The target is a SWIM-type domain-containing protein from Thermomonosporaceae.

Target sequence: MERREAAIREAGYKPHQVESARELIEDGAIVPLHGDLFVVVSSDGSEFYETTAHTCGCPAFEAGRRCYHRAAVLLAA

Starting minibinder: SKKKISLKELRKMAREAVKEAKKNGSDSYKKEMKKFKEFGIESKEDIKKAQREIIKEIEENSGESAKEEKRIAKSIMANLYKIFKENN

Predicted starting complex, target first:
């Protein structure tokens, strides 16, 4: 996991995004669906997003910003 | 017609369904999905709505244990979402 965290930081994810992604994995809040697709639960627990390394259903992705959900997929892959 | 279900009972049903799916694969869960349909849980959208209600109940009623209860609920319901997605 630490090698993947370093790669994610080099790709431009901020420290708090990497930390939130780690927390999702520790909580068991990220589950593989099929292929490269995962379901990711939001930090507050109230939303589900279908997420790949490159796409996510969350508002940050729709606005063109990086999101911790994709960082979590990169850590879990 | 649909029956009312307590959120506690729904969480118990979800826990058992995830356990069965992990043991026997998600295809073996089709019989259990009829039980969820009886309570109005037929789609991933219904799971999203149920999860919002579960999180709200935990925040209102669990005090210091809320963080751990939310963690458990997130994990269980993410797996239930997967089961519904794979069988719909």
């Amino acid at each position: 996991m630490e090698r993947r965290e370093a790669a994610i930081r080099e790709a431009g994810y901020k420290p708090h995004q990497v930390e939130s992604a780690r927390e999702l994995i520790e909580d068991g809040a990220i589950v593989p669906l099929h292929g490269d697709l995962f379901v990711v639960v939001s930090s507050d627990g109230s939303e589900f997003y279908e997420t790949t390394a490159h796409t996510c259903g969350c508002p940050a992705f729709e606005a063109g910003r990086r999101c911790y959900h994709r960082a979590a997929v990169l850590l879990a892959a | 017609s649909k029956k009312k279900i307590s959120l506690k009972e729904l969480r118990k049903m979800a826990r058992e369904a995830v356990k069965e799916a992990k043991k026997n694969g998600s295809d073996s869960y089709k019989k259990e999905m009829k039980k969820f349909k009886e309570f109005g849980i037929e789609s991933k959208e219904d799971i999203k709505k149920a999860q919002r209600e579960i999180i709200k109940e935990i925040e209102e009623n669990s005090g210091e244990s809320a963080k751990e209860e939310k963690r458990i609920a997130k994990s269980i319901m993410a797996n239930l979402y997967k089961i519904f997605k794979e069988n719909n």

All structures here are computed rather than measured, so every effect on binding is a prediction.

## Candidate 1: R52M+K74E+A78K+K85L

In the starting design, the first parent, binder R52 on helix 3 and K74 and K85 on helix 4 form salt bridges with target E47, D27 and E50, respectively. Binder A78 rests against target V31. The combination is predicted to be strongly deleterious and yields no reliable complex. Removing positive charges that face acidic residues is a plausible cause, as is crowding at position 78.

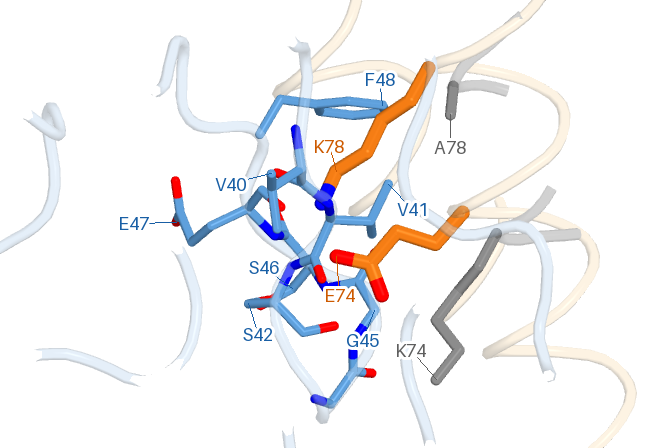
K74E and A78K, overlaid on the parent's pose near target V41, G45 and F48, with old side chains gray, new ones orange and target residues blue. Only one of the repeated predictions is pictured each time, with dashes for its possible hydrogen bonds; some don't hold up in repeat predictions, and the text doesn't count them.

## Candidate 2: K44L+R52M+N79D+K82F

On binder helix 3, K44 and R52 pair with target E50 and E47. On helix 4, N79 grazes target V31, while K82 lies along V31, P32 and L33 and hydrogen-bonds to the P32 backbone. A strongly deleterious effect is predicted, with no dependable pose. Every mutation makes the binder less positive, which may suit this acidic surface poorly.

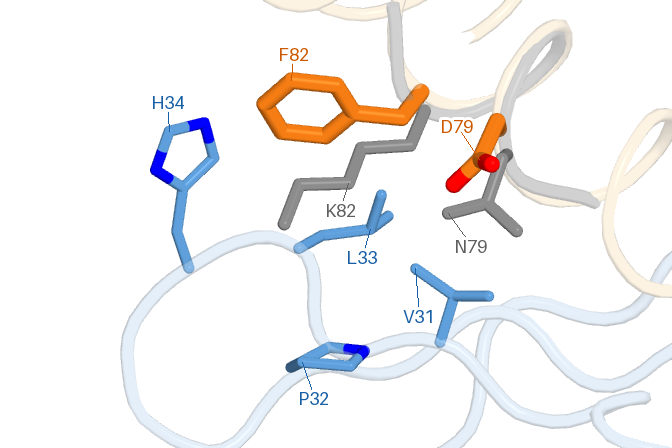
K82F and N79D beside target V31, P32 and L33.

## Candidate 3: K44P+R71Y+A78G+E86A

Binder K44 and R71 (helix 4) pair with target E50 and D27, A78 meets V31, and E86 brushes L33. These mutations are predicted to be highly deleterious, leaving the binder's placement uncertain. Proline and glycine both tend to destabilize helices, so the scaffold itself may suffer.

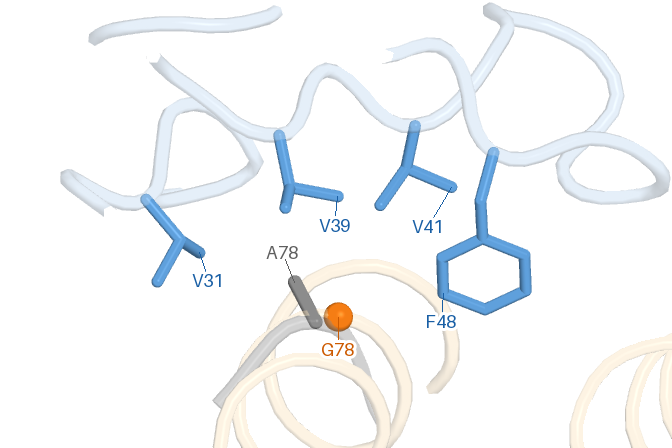
A78G near target V31, V39, V41 and F48.

## Candidate 4: K70Q+Y81F

Both sites lie on binder helix 4. K70 only skims target D44, whereas Y81 sits against V39, F48 and E50 and hydrogen-bonds to E50. The pair is predicted to be strongly deleterious, and no convincing complex emerges. Phenylalanine lacks the hydroxyl for that bond, the likelier explanation, although K70Q cannot be excluded.

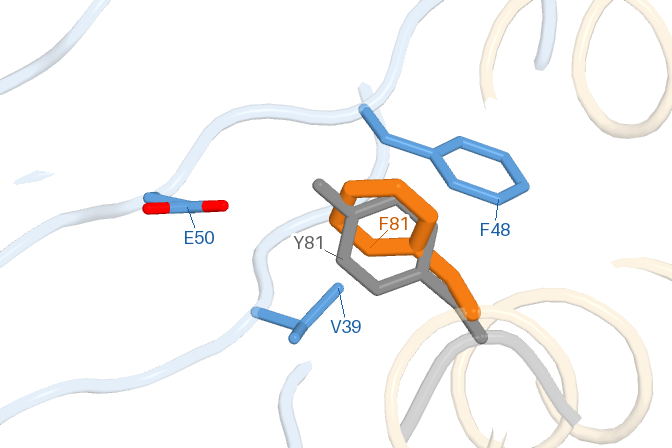
Y81F with target V39, F48 and E50.

## Candidate 5: R71M+E86L

Binder R71 forms a salt bridge with target D27, and E86 has only a glancing contact with L33. The prediction is strongly deleterious. M71 still touches D27 but cannot pair with its charge, and L86 settles against L33. Elsewhere, binder K48 gains a bridge to target E47, while the K44–E50 bridge and I55–G45 contact disappear. The added nonpolar contact apparently fails to offset the losses.

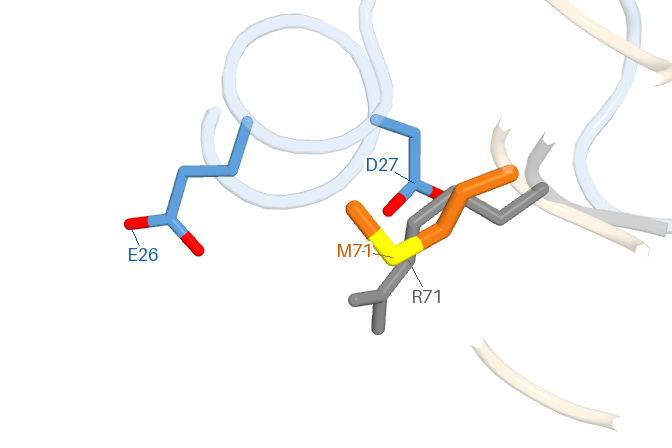
R71M beside target E26 and D27.

## Candidate 6: M77F+N79H

On binder helix 4, M77 leans on target F48 and N79 is just within reach of V31. Together the mutations are predicted to be neutral, and the parent stays. F77 keeps the F48 contact, and H79 meets V31 more fully. Binder K48 gains a bridge to target E47 and Q51 a contact with G45, but K44 and I55 lose their partners, so the changes may cancel.

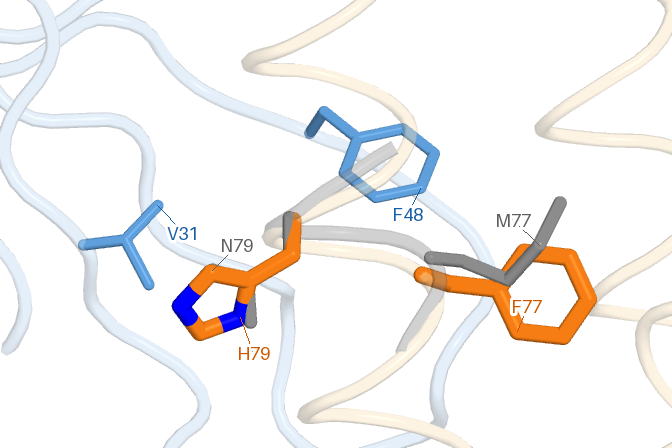
M77F and N79H with target F48 and V31.

## Candidate 7: I47W+K74W+K85H+E86F

Binder I47, on helix 3, touches target F48. K74 pairs with D27, lies against V41 and G45, and hydrogen-bonds to the S43 backbone. K85 bridges to E50 and, like E86, reaches L33. This set is predicted to be severely deleterious, with no trustworthy pose. Bulky rings may not fit where slimmer side chains lay, and both lysine charges are gone.

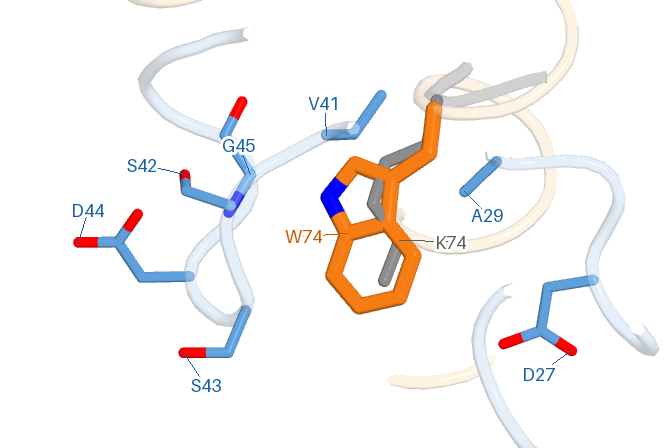
K74W among target D27, V41, S43 and G45.

## Candidate 8: K74Q+S75N

Binder K74 links target D27 and S43, while neighboring S75 hydrogen-bonds to the backbone of G28 in a target loop. The predicted effect is deleterious. N75 preserves the G28 bond, and Q74 still meets V41 and G45 but loses both polar links. This points to position 74, where a long, charged side chain seems better able to reach the target's polar groups.

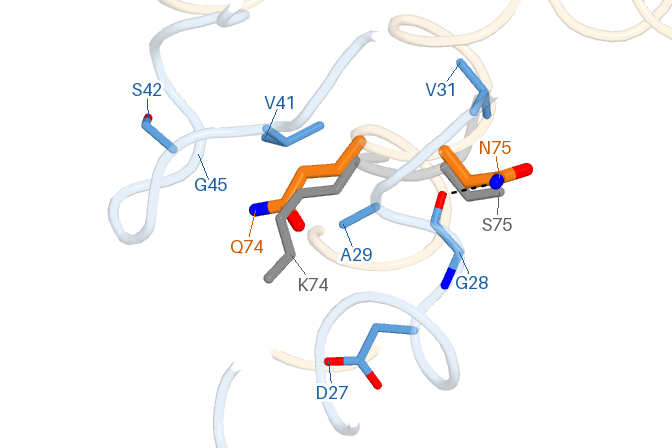
K74Q and S75N near target D27, G28, V41 and G45.

## Candidate 9: R71E+K82G

Binder R71 pairs with target D27, and K82 covers the strand from V31 to L33. Replacing both is predicted to be deleterious. E71 sets a negative charge beside D27, and G82 gives up the P32 backbone bond, retaining only faint contact with L33 and V39. Repulsion and lost packing probably both contribute, despite closer contact between binder K85 and target E50.

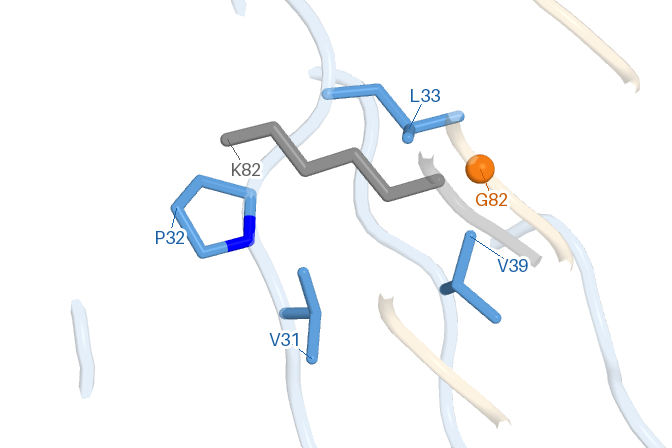
K82G opposite target V31, P32, L33 and V39.

## Candidate 10: Q51A+I55Y+R71P+K82G

On binder helix 3, Q51 hydrogen-bonds to the target G45 backbone and touches F48, and I55 also meets G45. R71 and K82 engage D27 and the V31–L33 strand. The candidate is predicted to be strongly deleterious and cannot be placed reliably. Proline and glycine may disrupt helix 4, while alanine removes most of the side chain at 51.

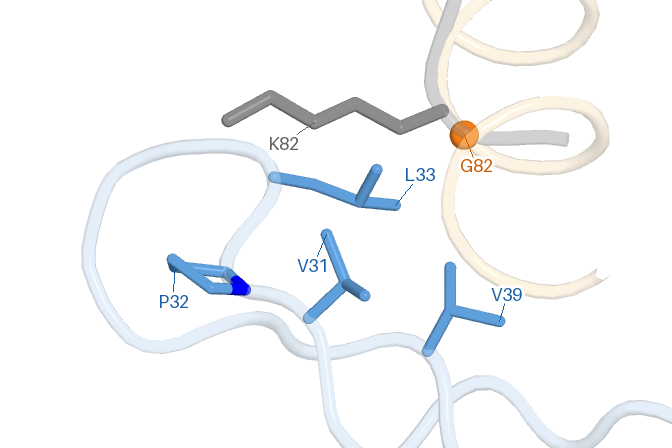
K82G facing target V31, P32 and L33.

## Candidate 11: I55Y+R71K+K74L+N79W

Binder I55 contacts target G45, R71 and K74 share D27, and N79 lightly meets V31. Again the prediction is strongly deleterious, without a credible complex. K71 conserves the charge, but leucine cannot make the polar bonds of K74, and the added rings may crowd the interface.

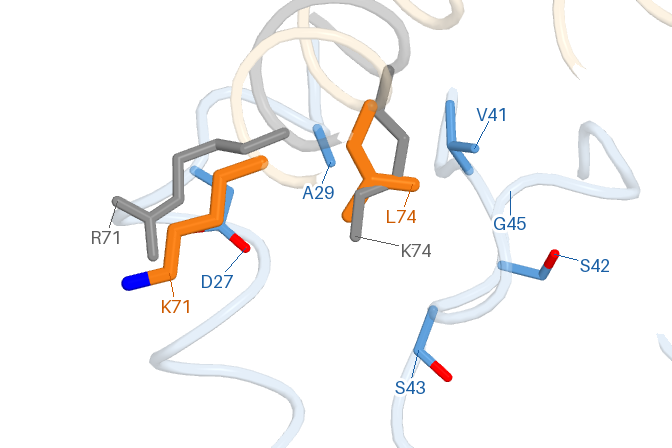
K74L and R71K near target D27, V41 and S43.

## Candidate 12: R52N+K74M+M77F+N79M

Binder R52 lies along target S46 and pairs with E47, K74 bonds to D27 and S43, M77 touches F48, and N79 grazes V31. The mutations are predicted to be highly deleterious. N52 scarcely reaches S46, M74 keeps only its contacts with V41 and G45, and F77 has no lasting partner. M79 rests on V31, but binder K44 and I55 disengage. The missing polar bonds at 52 and 74 are a likely cause.

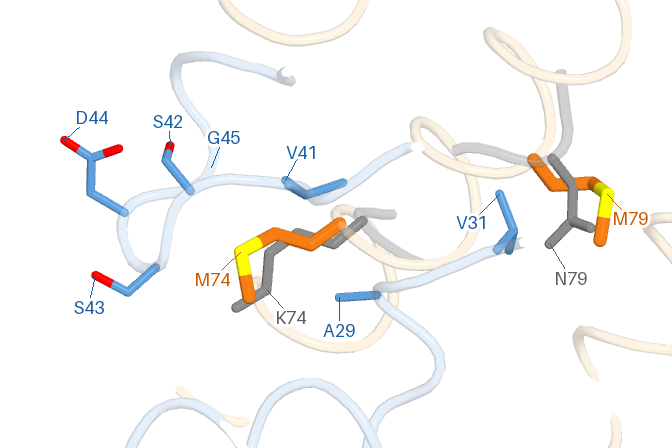
K74M and N79M with target V31, V41, S43 and G45.

## Candidate 13: Q51R+R71K+S75Q+Y81F

Binder Q51, S75 and Y81 hydrogen-bond to target G45, G28 and E50, respectively, and R71 pairs with D27. A strongly deleterious result is predicted, with the pose unresolved. The tyrosine hydroxyl is missing again, and longer side chains at 51 and 75 may fit poorly against the target's loops.

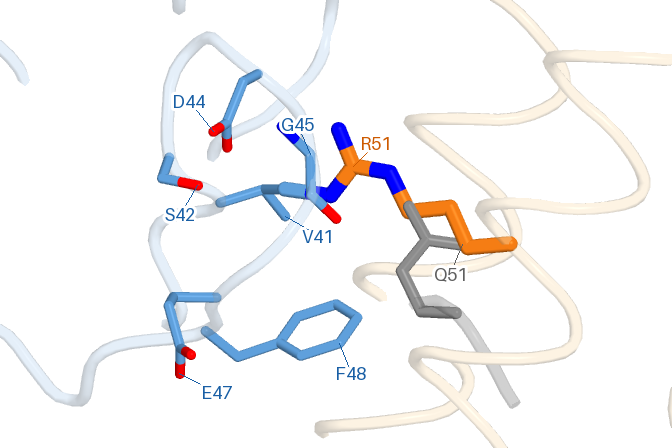
Q51R near target V41, G45, E47 and F48.

## Candidate 14: M33I+G40I+Q51M+M77F

Binder M33, on helix 2, and G40, in a loop, have no persistent target contact. Q51 bonds to the target G45 backbone, and both Q51 and M77 touch F48. The combination is predicted to be strongly beneficial and becomes the parent.

M51 trades the hydrogen bond for a broad contact across target V41, G45, S46, E47 and F48, while F77 stays against F48. Binder K48 gains a bridge to E47, and Y81 reaches L33. The K44–E50 and K74–D27 bridges and the I55–G45 contact are lost, so they appear dispensable here.

Flexible, nonpolar methionine plausibly fits this patch better than glutamine, and M77F was earlier part of a neutral pair. Still, Q51M is not isolated, and I33 and I40, though away from the target, could act through the binder's fold.

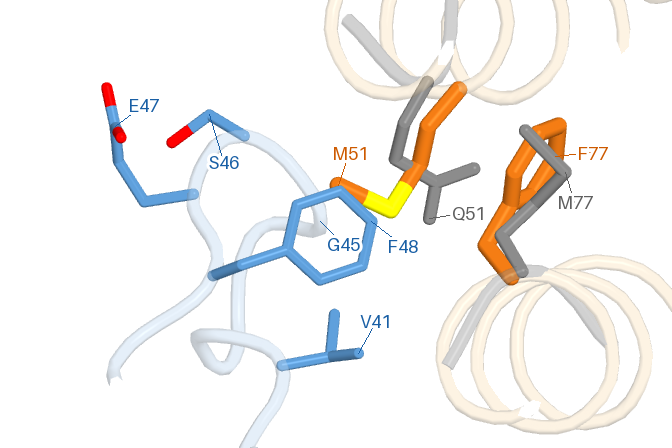
Q51M and M77F against target V41, G45, S46, E47 and F48.

## Candidate 15: K48A+Y81F

In the new parent, binder K48 on helix 3 pairs with target E47 and touches F48. Y81 spans L33, V39, F48 and E50, hydrogen-bonding to the last. This pair is predicted to be strongly deleterious. A48 keeps only F48, F81 keeps V39 and F48, and binder F77 slips off F48. Losing polar bonds to both glutamates probably outweighs a regained R71–D27 bridge.

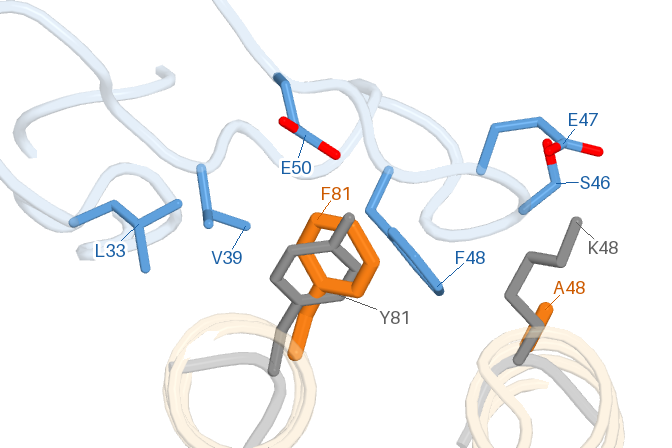
Y81F and K48A with target V39, E47, F48 and E50.

## Candidate 16: M51I+R52Y+F77W+A78I

Binder M51 covers target V41 and G45 through F48, R52 bonds to the S46 backbone and E47, F77 meets F48, and A78 meets V31. The predicted outcome is severely deleterious, and no reliable pose remains. Branched or larger side chains may overfill this closely fitted region, and tyrosine cannot replace the arginine's charge.

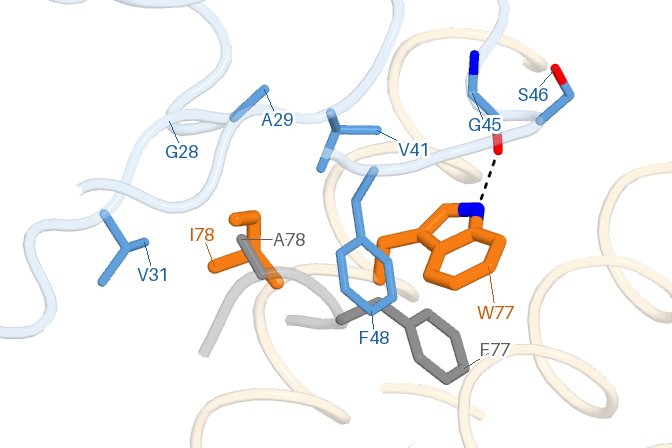
A78I and F77W near target V31, V41 and F48.

## Candidate 17: I47V+K85I

Binder I47 touches target F48, while K85 lies against L33 and bridges to E50. These mutations are predicted to be neutral and are not kept. V47 and I85 preserve the nonpolar contacts, and binder R71 regains its bridge to D27. The charge at 85 therefore seems optional, or its loss is compensated.

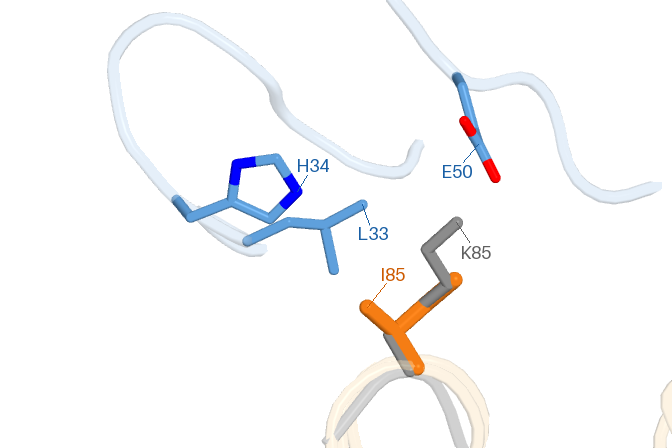
K85I beside target L33, H34 and E50.

## Candidate 18: I47L+E86D

Binder I47 rests on target F48, and E86 now has no stable partner. The pair is predicted to be beneficial and is carried forward. L47 keeps the F48 contact, and D86 stays clear of the target. Binder K74 settles against G45, A78 adds A29, and K82 shifts its backbone hydrogen bond from P32 to L33. Leucine may let the helices seat better, but the contacts do not clearly explain the gain.

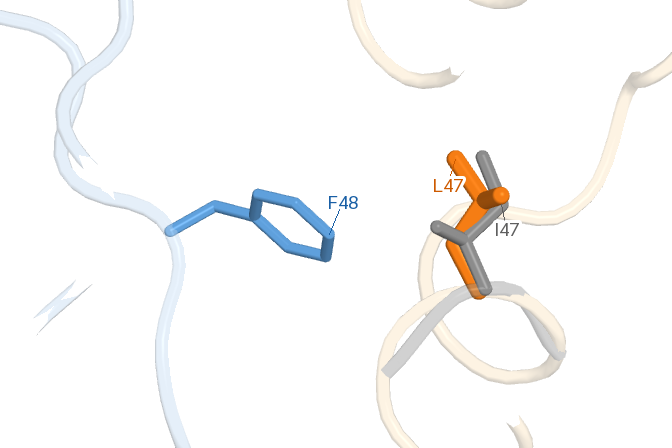
I47L against target F48.

## What the target wants

Candidate 18 is the best design overall. It carries M33I+G40I+I47L+Q51M+M77F+E86D and is predicted to bind far better than the start, with a confidently modeled interface.

Final minibinder: SKKKISLKELRKMAREAVKEAKKNGSDSYKKEIKKFKEFIIESKEDLKKAMREIIKEIEENSGESAKEEKRIAKSIFANLYKIFKDNN

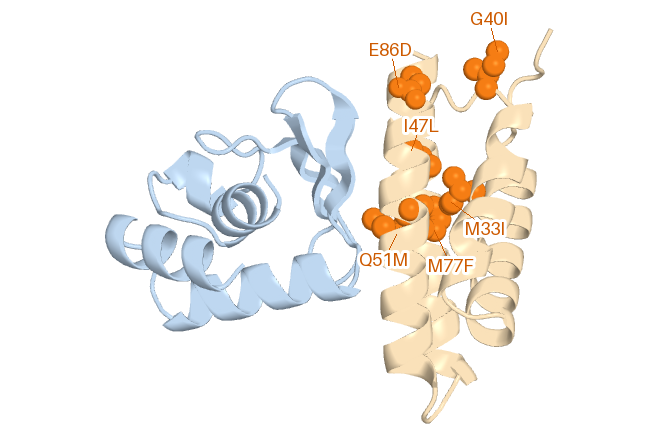
The final complex, with the target pale blue, the binder pale orange and side chains that differ from the start as orange spheres.

The predictions favor a nonpolar cluster around target F48, built from binder L47, M51, F77 and Y81, with methionine spreading onto V41 and the G45–S46 loop. Position 78 appears best left as alanine against target A29 and V31. Tyrosine is favored at 81, probably for its hydrogen bond to target E50: every candidate with phenylalanine there fares much worse, though each carries other mutations.

Around this cluster, the models favor long, basic side chains. Binder K48 and R52 pair with target E47, R71 lies beside D27, and K74 and K82 hydrogen-bond to the backbones of S43 and L33. A small polar residue at 75 bonds to target G28, while position 85 can meet L33 with lysine or isoleucine.

As far as combined mutations can show, the predictions argue against replacing K74, stripping the positive charges that face target E47, placing acids near D27, putting proline or glycine in the contact helices, and introducing several bulky side chains at once.